Substitutions in a minibinder for a bacterial sulfurtransferase

The binder covers a helical surface of a bacterial sulfurtransferase, where aromatic and aliphatic side chains lie between an acidic stretch and a basic one.

Target sequence: MQLELGDGKIIALSEAGWLEELGEWSEEVAHGIAVNEKLEALTPEHWDIINTARDYFEEFGTVAEPRVFSKIMKKKYGADRSSSKYIYALFPYGLIKSANKIAGLPRPKGCS

Starting binder, 79 residues: SWDEAVRLIREDFRRGFEELDRRYPLSQELRDAAYVAYFAGLLKLREGRRRGLPPEEVAREVLRDQEAALEEVRRAAAQ

This is the structural model for those sequences.
Amino acid sequence: MQLELGDGKIIALSEAGWLEELGEWSEEVAHGIAVNEKLEALTPEHWDIINTARDYFEEFGTVAEPRVFSKIMKKKYGADRSSSKYIYALFPYGLIKSANKIAGLPRPKGCS
Amino acid sequence: SWDEAVRLIREDFRRGFEELDRRYPLSQELRDAAYVAYFAGLLKLREGRRRGLPPEEVAREVLRDQEAALEEVRRAAAQ
């Protein structure tokens, strides 16, 4: 599977739609993956989650578990922007299967 | 520098958390609290860098908050 960027650059995705080369991620790549995931747009609220997930991975070398991620969002943005319900409202398949995919993070084992 | 600020925050957390982990049987809730405070501090450093704030001033605030959070974890673990 492939994304074509506005400058003609071709980005490789897996059959399940995950970024294959993590270093090729950009906001344009995120938008392309979001379209594949049937999101209409990435709002500032989406970007808050995407950027937080990417910052976590950069620091710890692993993706945040939903429990830990929720606590991080609560501390940074408050209780009403931290629940799993809030995240699922923005990302239909939640943090792991939707937000992390759009954020260009590694696919977890046992998940497609 | 911002690189030095990040290094100091990481090292302070590593030392403080390892000491707590050796002294106490930390619950998962207490471990989460420590790591969440640590990561929130790193995010404050990144925001300060984007705003062009003085790195020493931001680092001082982040260290203060981090050490207070680890002390709260210590007190809770000691109960």

The target's acidic stretch holds D55, E58 and E59, its basic stretch holds R67, K71, K75 and K76, and its nonpolar patch includes Y56, F60 and I72. The binder meets them mainly with helix 2. All structures here are computer models, and every effect on binding is predicted from them rather than measured. Each design applies its substitutions to the binder in the best design so far.

1. Problem: The binder's F39, in helix 2, rests against the target's D55, Y56, F60 and I72. What does F39H do? Solution: The design scores far below the start, which stays in place. No reliable binding position emerges, probably because the smaller, more polar histidine ring is a poor match for the nonpolar patch.

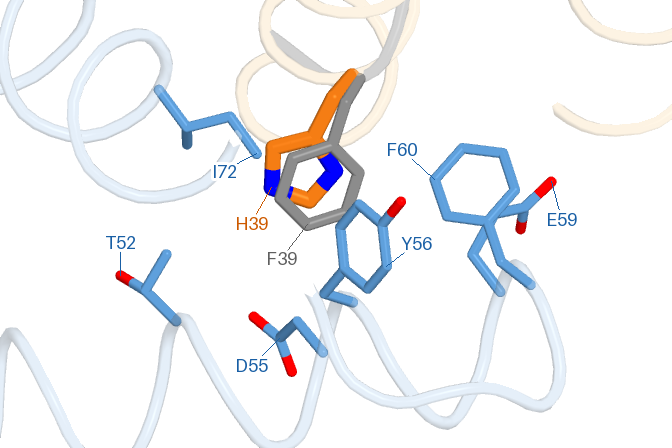
F39H laid onto the earlier design's pose, with the old side chain gray, the new one orange and target residues, including Y56, F60 and I72, blue. These views use one predicted model apiece and draw its polar contacts as dashes; only those that persist from model to model count as bonds in the text.

2. Problem: R46, in binder helix 2, lies against target D55 and forms salt bridges with D55 and E58. How does R46K fare? Solution: It scores far above the start and becomes the best design so far. K46 keeps the packing and salt bridge at D55 without bridging to E58 in this model, while binder F39 gains contact with target E59. The slimmer lysine may fit the acidic stretch more easily, though these contacts hardly explain so large a gain.

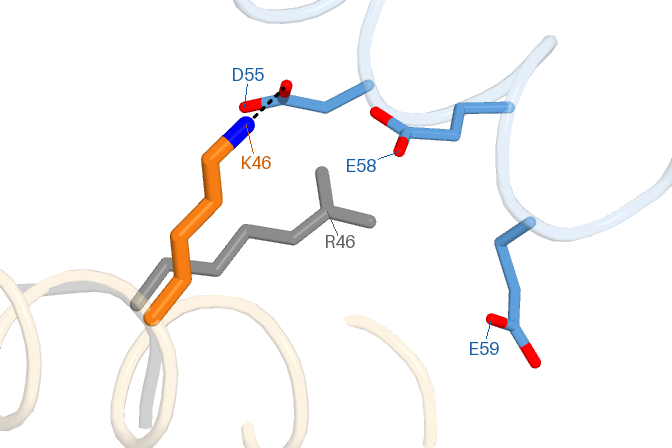
R46K beside target D55, E58 and E59.

3. Problem: Binder F39 now touches target D55, Y56, E59, F60 and I72. What follows from F39E? Solution: This design falls far below the best so far, and its placement is uncertain. A carboxylate would probably be costly to bury here and be repelled by D55 and E59.

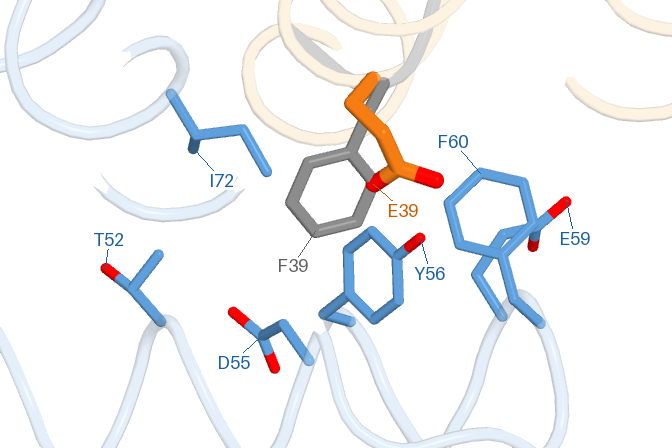
F39E laid onto the earlier pose, near target D55, Y56, E59 and F60.

4. Problem: In binder helix 2, L42 leans on target E59, and L43 on D55 and K76. What happens with L42K+L43R? Solution: The pair scores far below the best design so far and yields no dependable complex. Despite the nearby target acids, the new positive charges may not repay the lost leucine packing. Neither substitution can be singled out from this result.

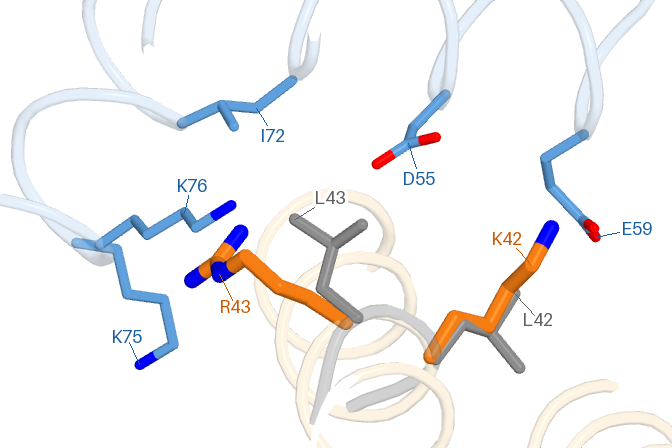
L42K+L43R laid onto the earlier pose, near target D55, E59 and K76.

5. Problem: E29, early in binder helix 2, only grazes target K71, while F39 sits on the nonpolar patch. How does E29Q+F39Y compare? Solution: It lands far below the best design so far, without a convincing bound arrangement. Tyrosine's added hydroxyl may be hard to accommodate, but the loss of charge at position 29 could also matter.

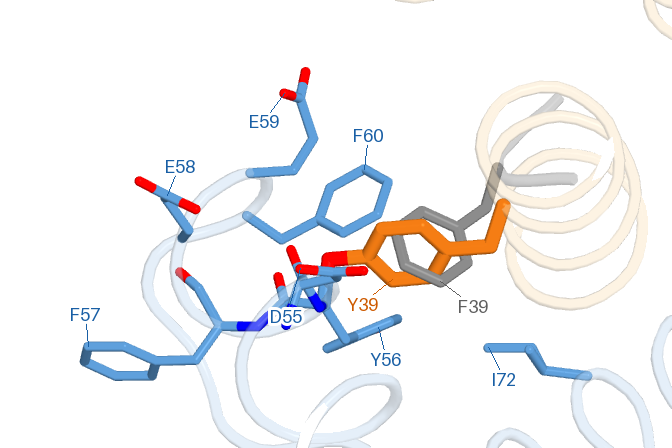
F39Y among target D55, Y56, E59, F60 and I72.

6. Problem: Binder L43 contacts target D55 and K76, and binder K46 forms a salt bridge with D55. What comes of L43E+K46H? Solution: The result is far below the best design so far, and the binder cannot be placed with confidence. Histidine is mostly neutral, so the pair plausibly removes an attraction to D55 while putting another acid beside it.

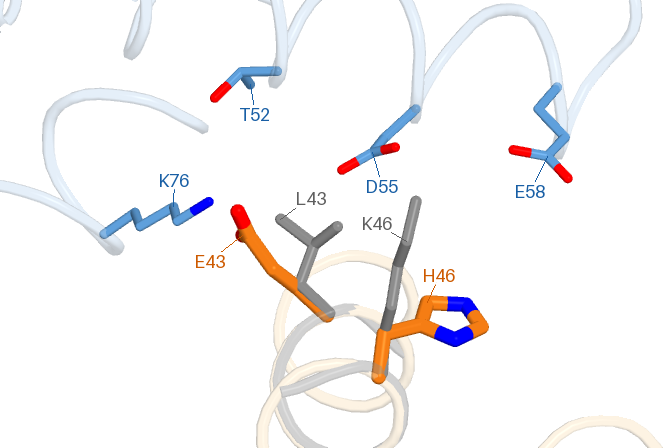
L43E+K46H laid onto the earlier pose, near target D55, E58 and K76.

7. Problem: A40, in binder helix 2, touches target K75. What is the effect of A40I? Solution: This design scores above the best so far and replaces it. I40 reaches both K75 and K76, although binder F39 loses its contact with target E59. The larger branched side chain probably covers more of the lysines' hydrocarbon stems.

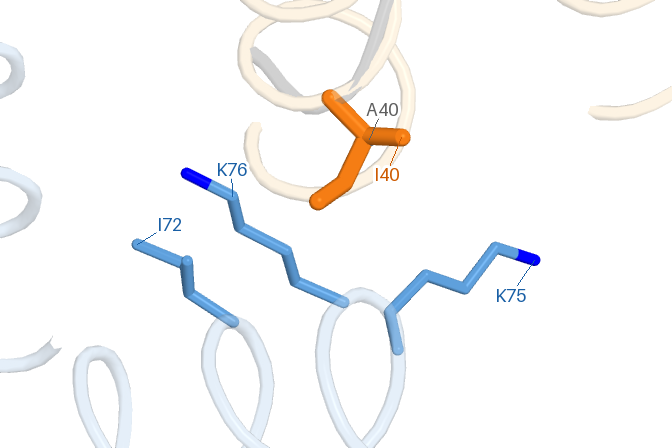
A40I beside target I72, K75 and K76.

8. Problem: I9, in binder helix 1, has no lasting target contact, and Y35, in helix 2, lies against target F60. Where does I9A+Y35L land? Solution: It scores above the best design so far, and both substitutions are carried forward. A9 stays off the interface and L35 still meets F60, while binder Q28 gains packing on target R67 and binder D32 a salt bridge with K71. Helix 2 may settle better, but the credit cannot be divided between the substitutions.

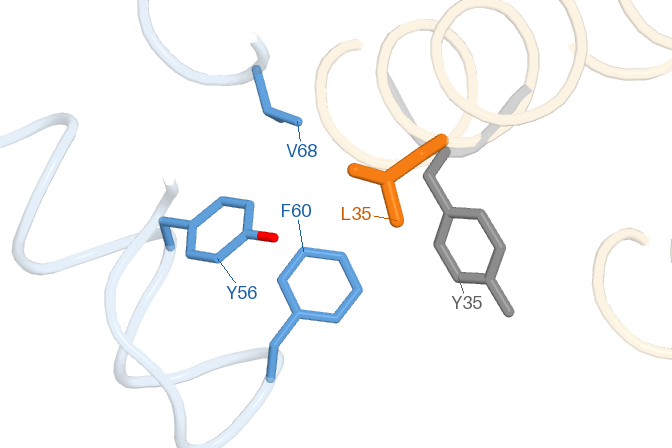
Y35L with target Y56, F60 and V68.

9. Problem: Binder L43 sits against target D55 and K76. What does L43R do alone? Solution: It scores below the best design so far and is set aside. R43 packs against target T52 and D55, with a hydrogen bond to the first and a salt bridge to the second. Its charge also comes close to K76, and that repulsion may outweigh the new bonds.

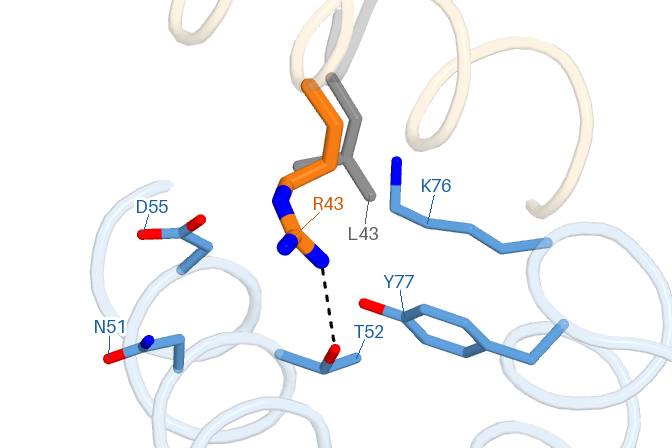
L43R near target T52, D55 and K76.

10. Problem: With binder L43 still touching target D55 and K76, how does L43W perform? Solution: It scores about level with the best design so far, so leucine stays. W43 meets K76 but not D55. Binder L35 gains target Y56, while binder Q28, D32 and K46 lose packing on R67, K71 and D55, respectively. The gains and losses may roughly cancel.

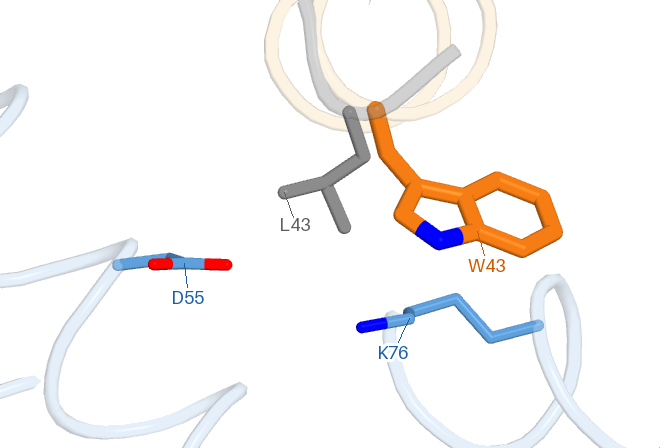
L43W beside target D55 and K76.

11. Problem: Binder F39 contacts target D55, Y56, F60 and I72. What does F39N bring? Solution: The design scores far below the best so far, with no trustworthy model of the complex. A short polar amide presumably cannot replace the broad nonpolar face of the ring.

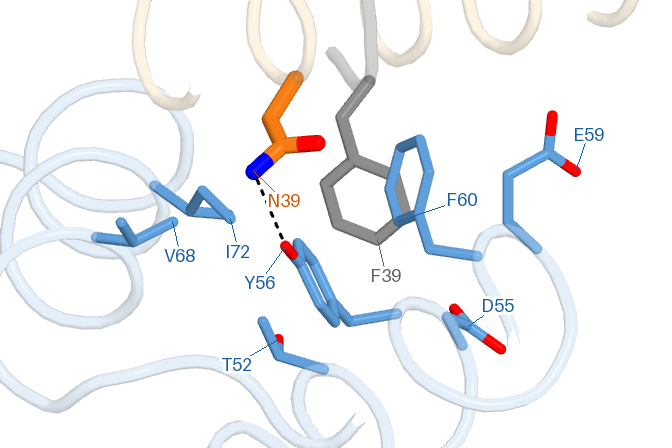
F39N among target D55, Y56, F60 and I72.

12. Problem: Binder L43 touches both an acid, target D55, and a base, K76. How does L43D turn out? Solution: The design scores about the same as the best so far and is not adopted. D43 packs against K76 and forms a salt bridge with it, but sits near the like charge of D55, and binder K46 loses its packing there. Attraction and repulsion seem to balance.

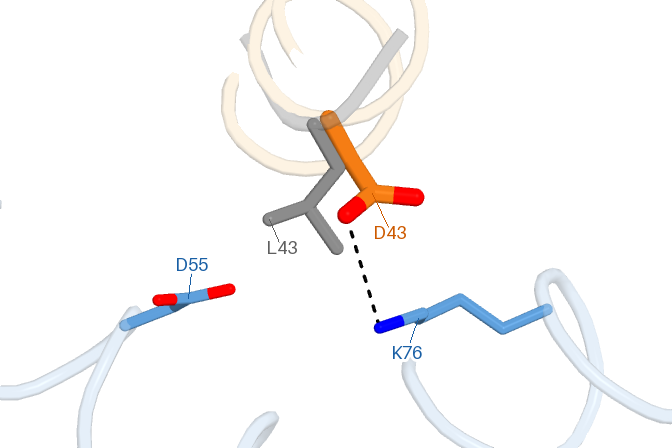
L43D with target D55 and K76.

13. Problem: In binder helix 2, V36 touches target K71, I72 and K75, while Y38 lies on E59 and F60 and hydrogen-bonds to E59. What does V36I+Y38H do? Solution: It scores far below the best design so far. I36 adds target V68, but H38 retains only F60. Binder Q28 also loses its packing on R67, and target K71 loses its salt bridge with E29 and packing with D32. The missing hydrogen bond, crowding by isoleucine or both could be responsible.

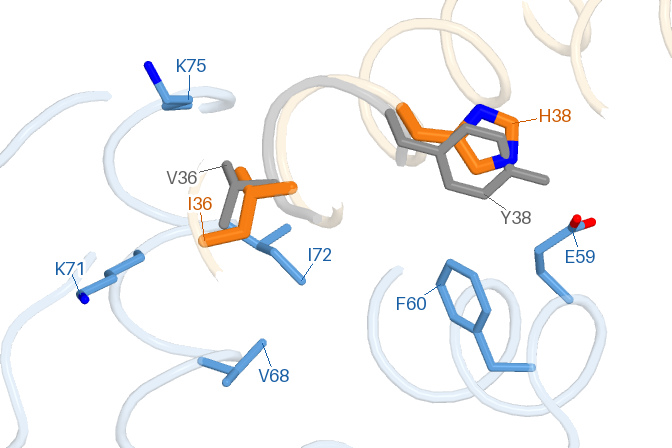
V36I+Y38H with target E59, F60, V68, K71, I72 and K75.

14. Problem: In binder helix 2, D32 forms salt bridges with target R67 and K71, and K46 now does so with D55 and E58. How does D32W+K46H fare? Solution: It comes in far below the best design so far, with no well-defined binding position. Losing charge pairing at both ends of the interface is a likely cause, though neither substitution is tested alone.

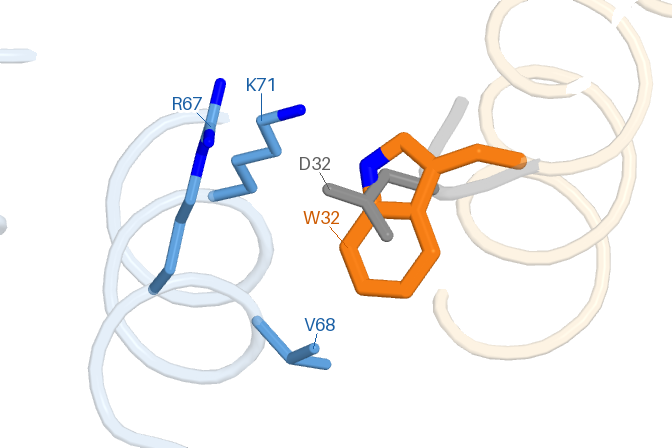
D32W near target R67, V68 and K71.

15. Problem: Binder I40 lies along target K75 and K76. What happens with I40E? Solution: This design scores far below the best so far. E40 packs against K75 and forms a salt bridge with it, but no longer touches K76. An exposed charge pair is apparently worth less here than nonpolar packing across the lysine stems.

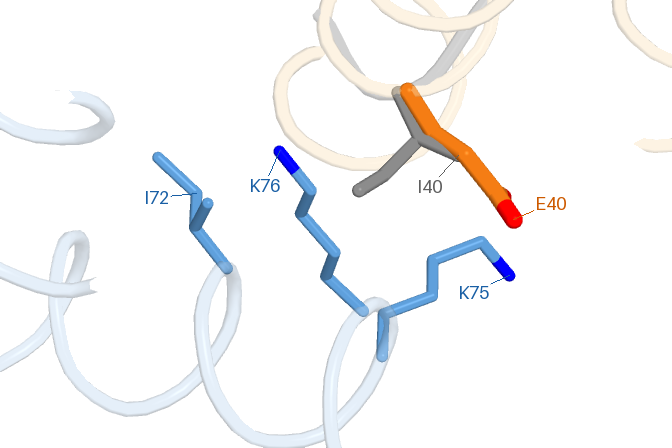
I40E beside target I72, K75 and K76.

16. Problem: P25, in a binder loop, makes no consistent target contact, and I40 touches target K75 and K76. How does P25G+I40M compare? Solution: It scores below the best design so far. G25 remains off the interface and M40 meets the same lysines, so the contacts do not explain the drop. Added flexibility in either the loop or the side chain might.

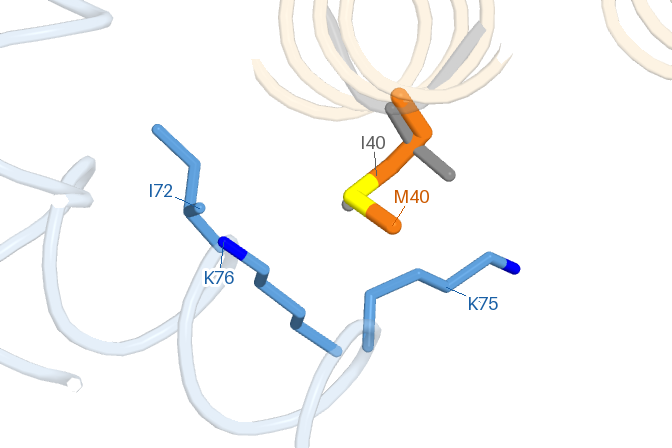
I40M with target I72, K75 and K76.

17. Problem: Binder L35 rests on target F60, while R64, in binder helix 3, has no regular target partner. What follows from L35M+R64E? Solution: The pair scores far below the best design so far. M35 still touches F60 and E64 gains no partner, but binder Q28 and D32 lose packing on target R67 and K71. Methionine may seat the helix differently, or the charge reversal may disturb the binder itself.

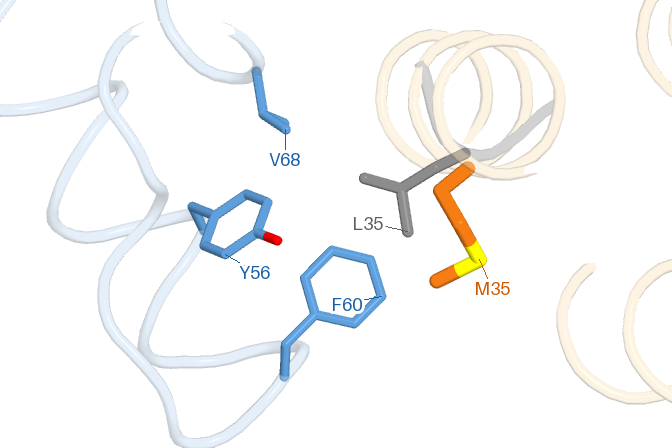
L35M with target Y56, F60 and V68.

18. Problem: Binder F39 lies against target D55, Y56, F60 and I72. What is the effect of F39L? Solution: The design scores far below the best so far and finds no reliable position on the target. Leucine is also nonpolar, which suggests that the size and flat shape of phenylalanine matter too.

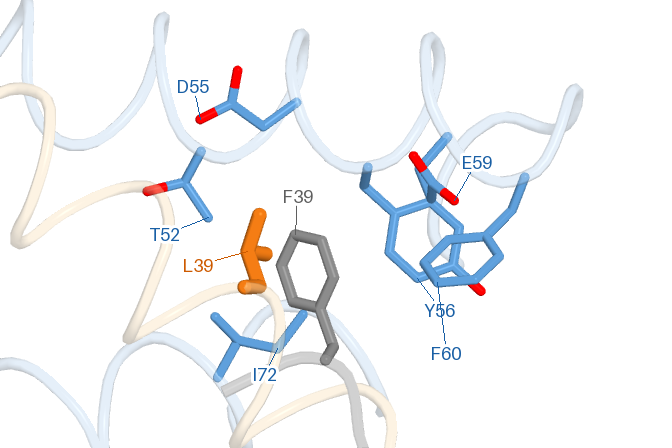
F39L among target D55, Y56, F60 and I72.

19. Problem: Binder F39 occupies the nonpolar patch, and Q66, in helix 3, has no persistent target contact. Where does F39L+Q66R land? Solution: Far below the best design so far, again with an uncertain placement. F39L alone has the same outcome, so the missing ring is probably explanation enough, and Q66R does not make up for it.

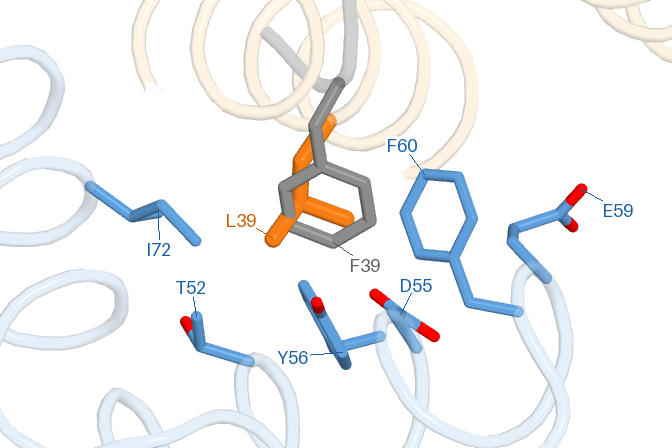
F39L near target Y56, E59, F60 and I72.

The best design overall is design 8, which carries I9A+Y35L+A40I+R46K. It scores far above the start, and its interface is predicted with confidence.

Final binder: SWDEAVRLAREDFRRGFEELDRRYPLSQELRDAALVAYFIGLLKLKEGRRRGLPPEEVAREVLRDQEAALEEVRRAAAQ

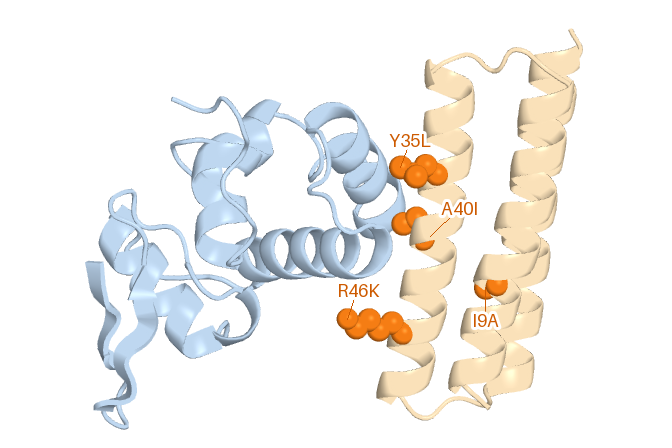
The whole final complex, with the target pale blue, the binder pale orange and the side chains that differ from the start as orange spheres.

What does this target want from a binder? The predictions favor a helix centered on F39, set against the target's Y56, F60 and I72. Every design that replaces this phenylalanine scores far lower, although tyrosine is tried only alongside another substitution. Around it, the models favor branched nonpolar side chains: I40 on the target's K75 and K76, and, on the weaker evidence of paired substitutions, L35 on F60, V36 on I72 and L42 on E59. Binder Y38 adds a hydrogen bond to E59.

At the edges, the favored design matches charges, with binder E29 and D32 facing the basic stretch and R10 and K46 facing the acidic one. Lysine is preferred to arginine at position 46. Position 43 is more tolerant, accepting leucine, tryptophan or aspartate about equally. The predictions argue against arginine there and against glutamate at position 40, each of which gains a salt bridge yet lowers predicted binding.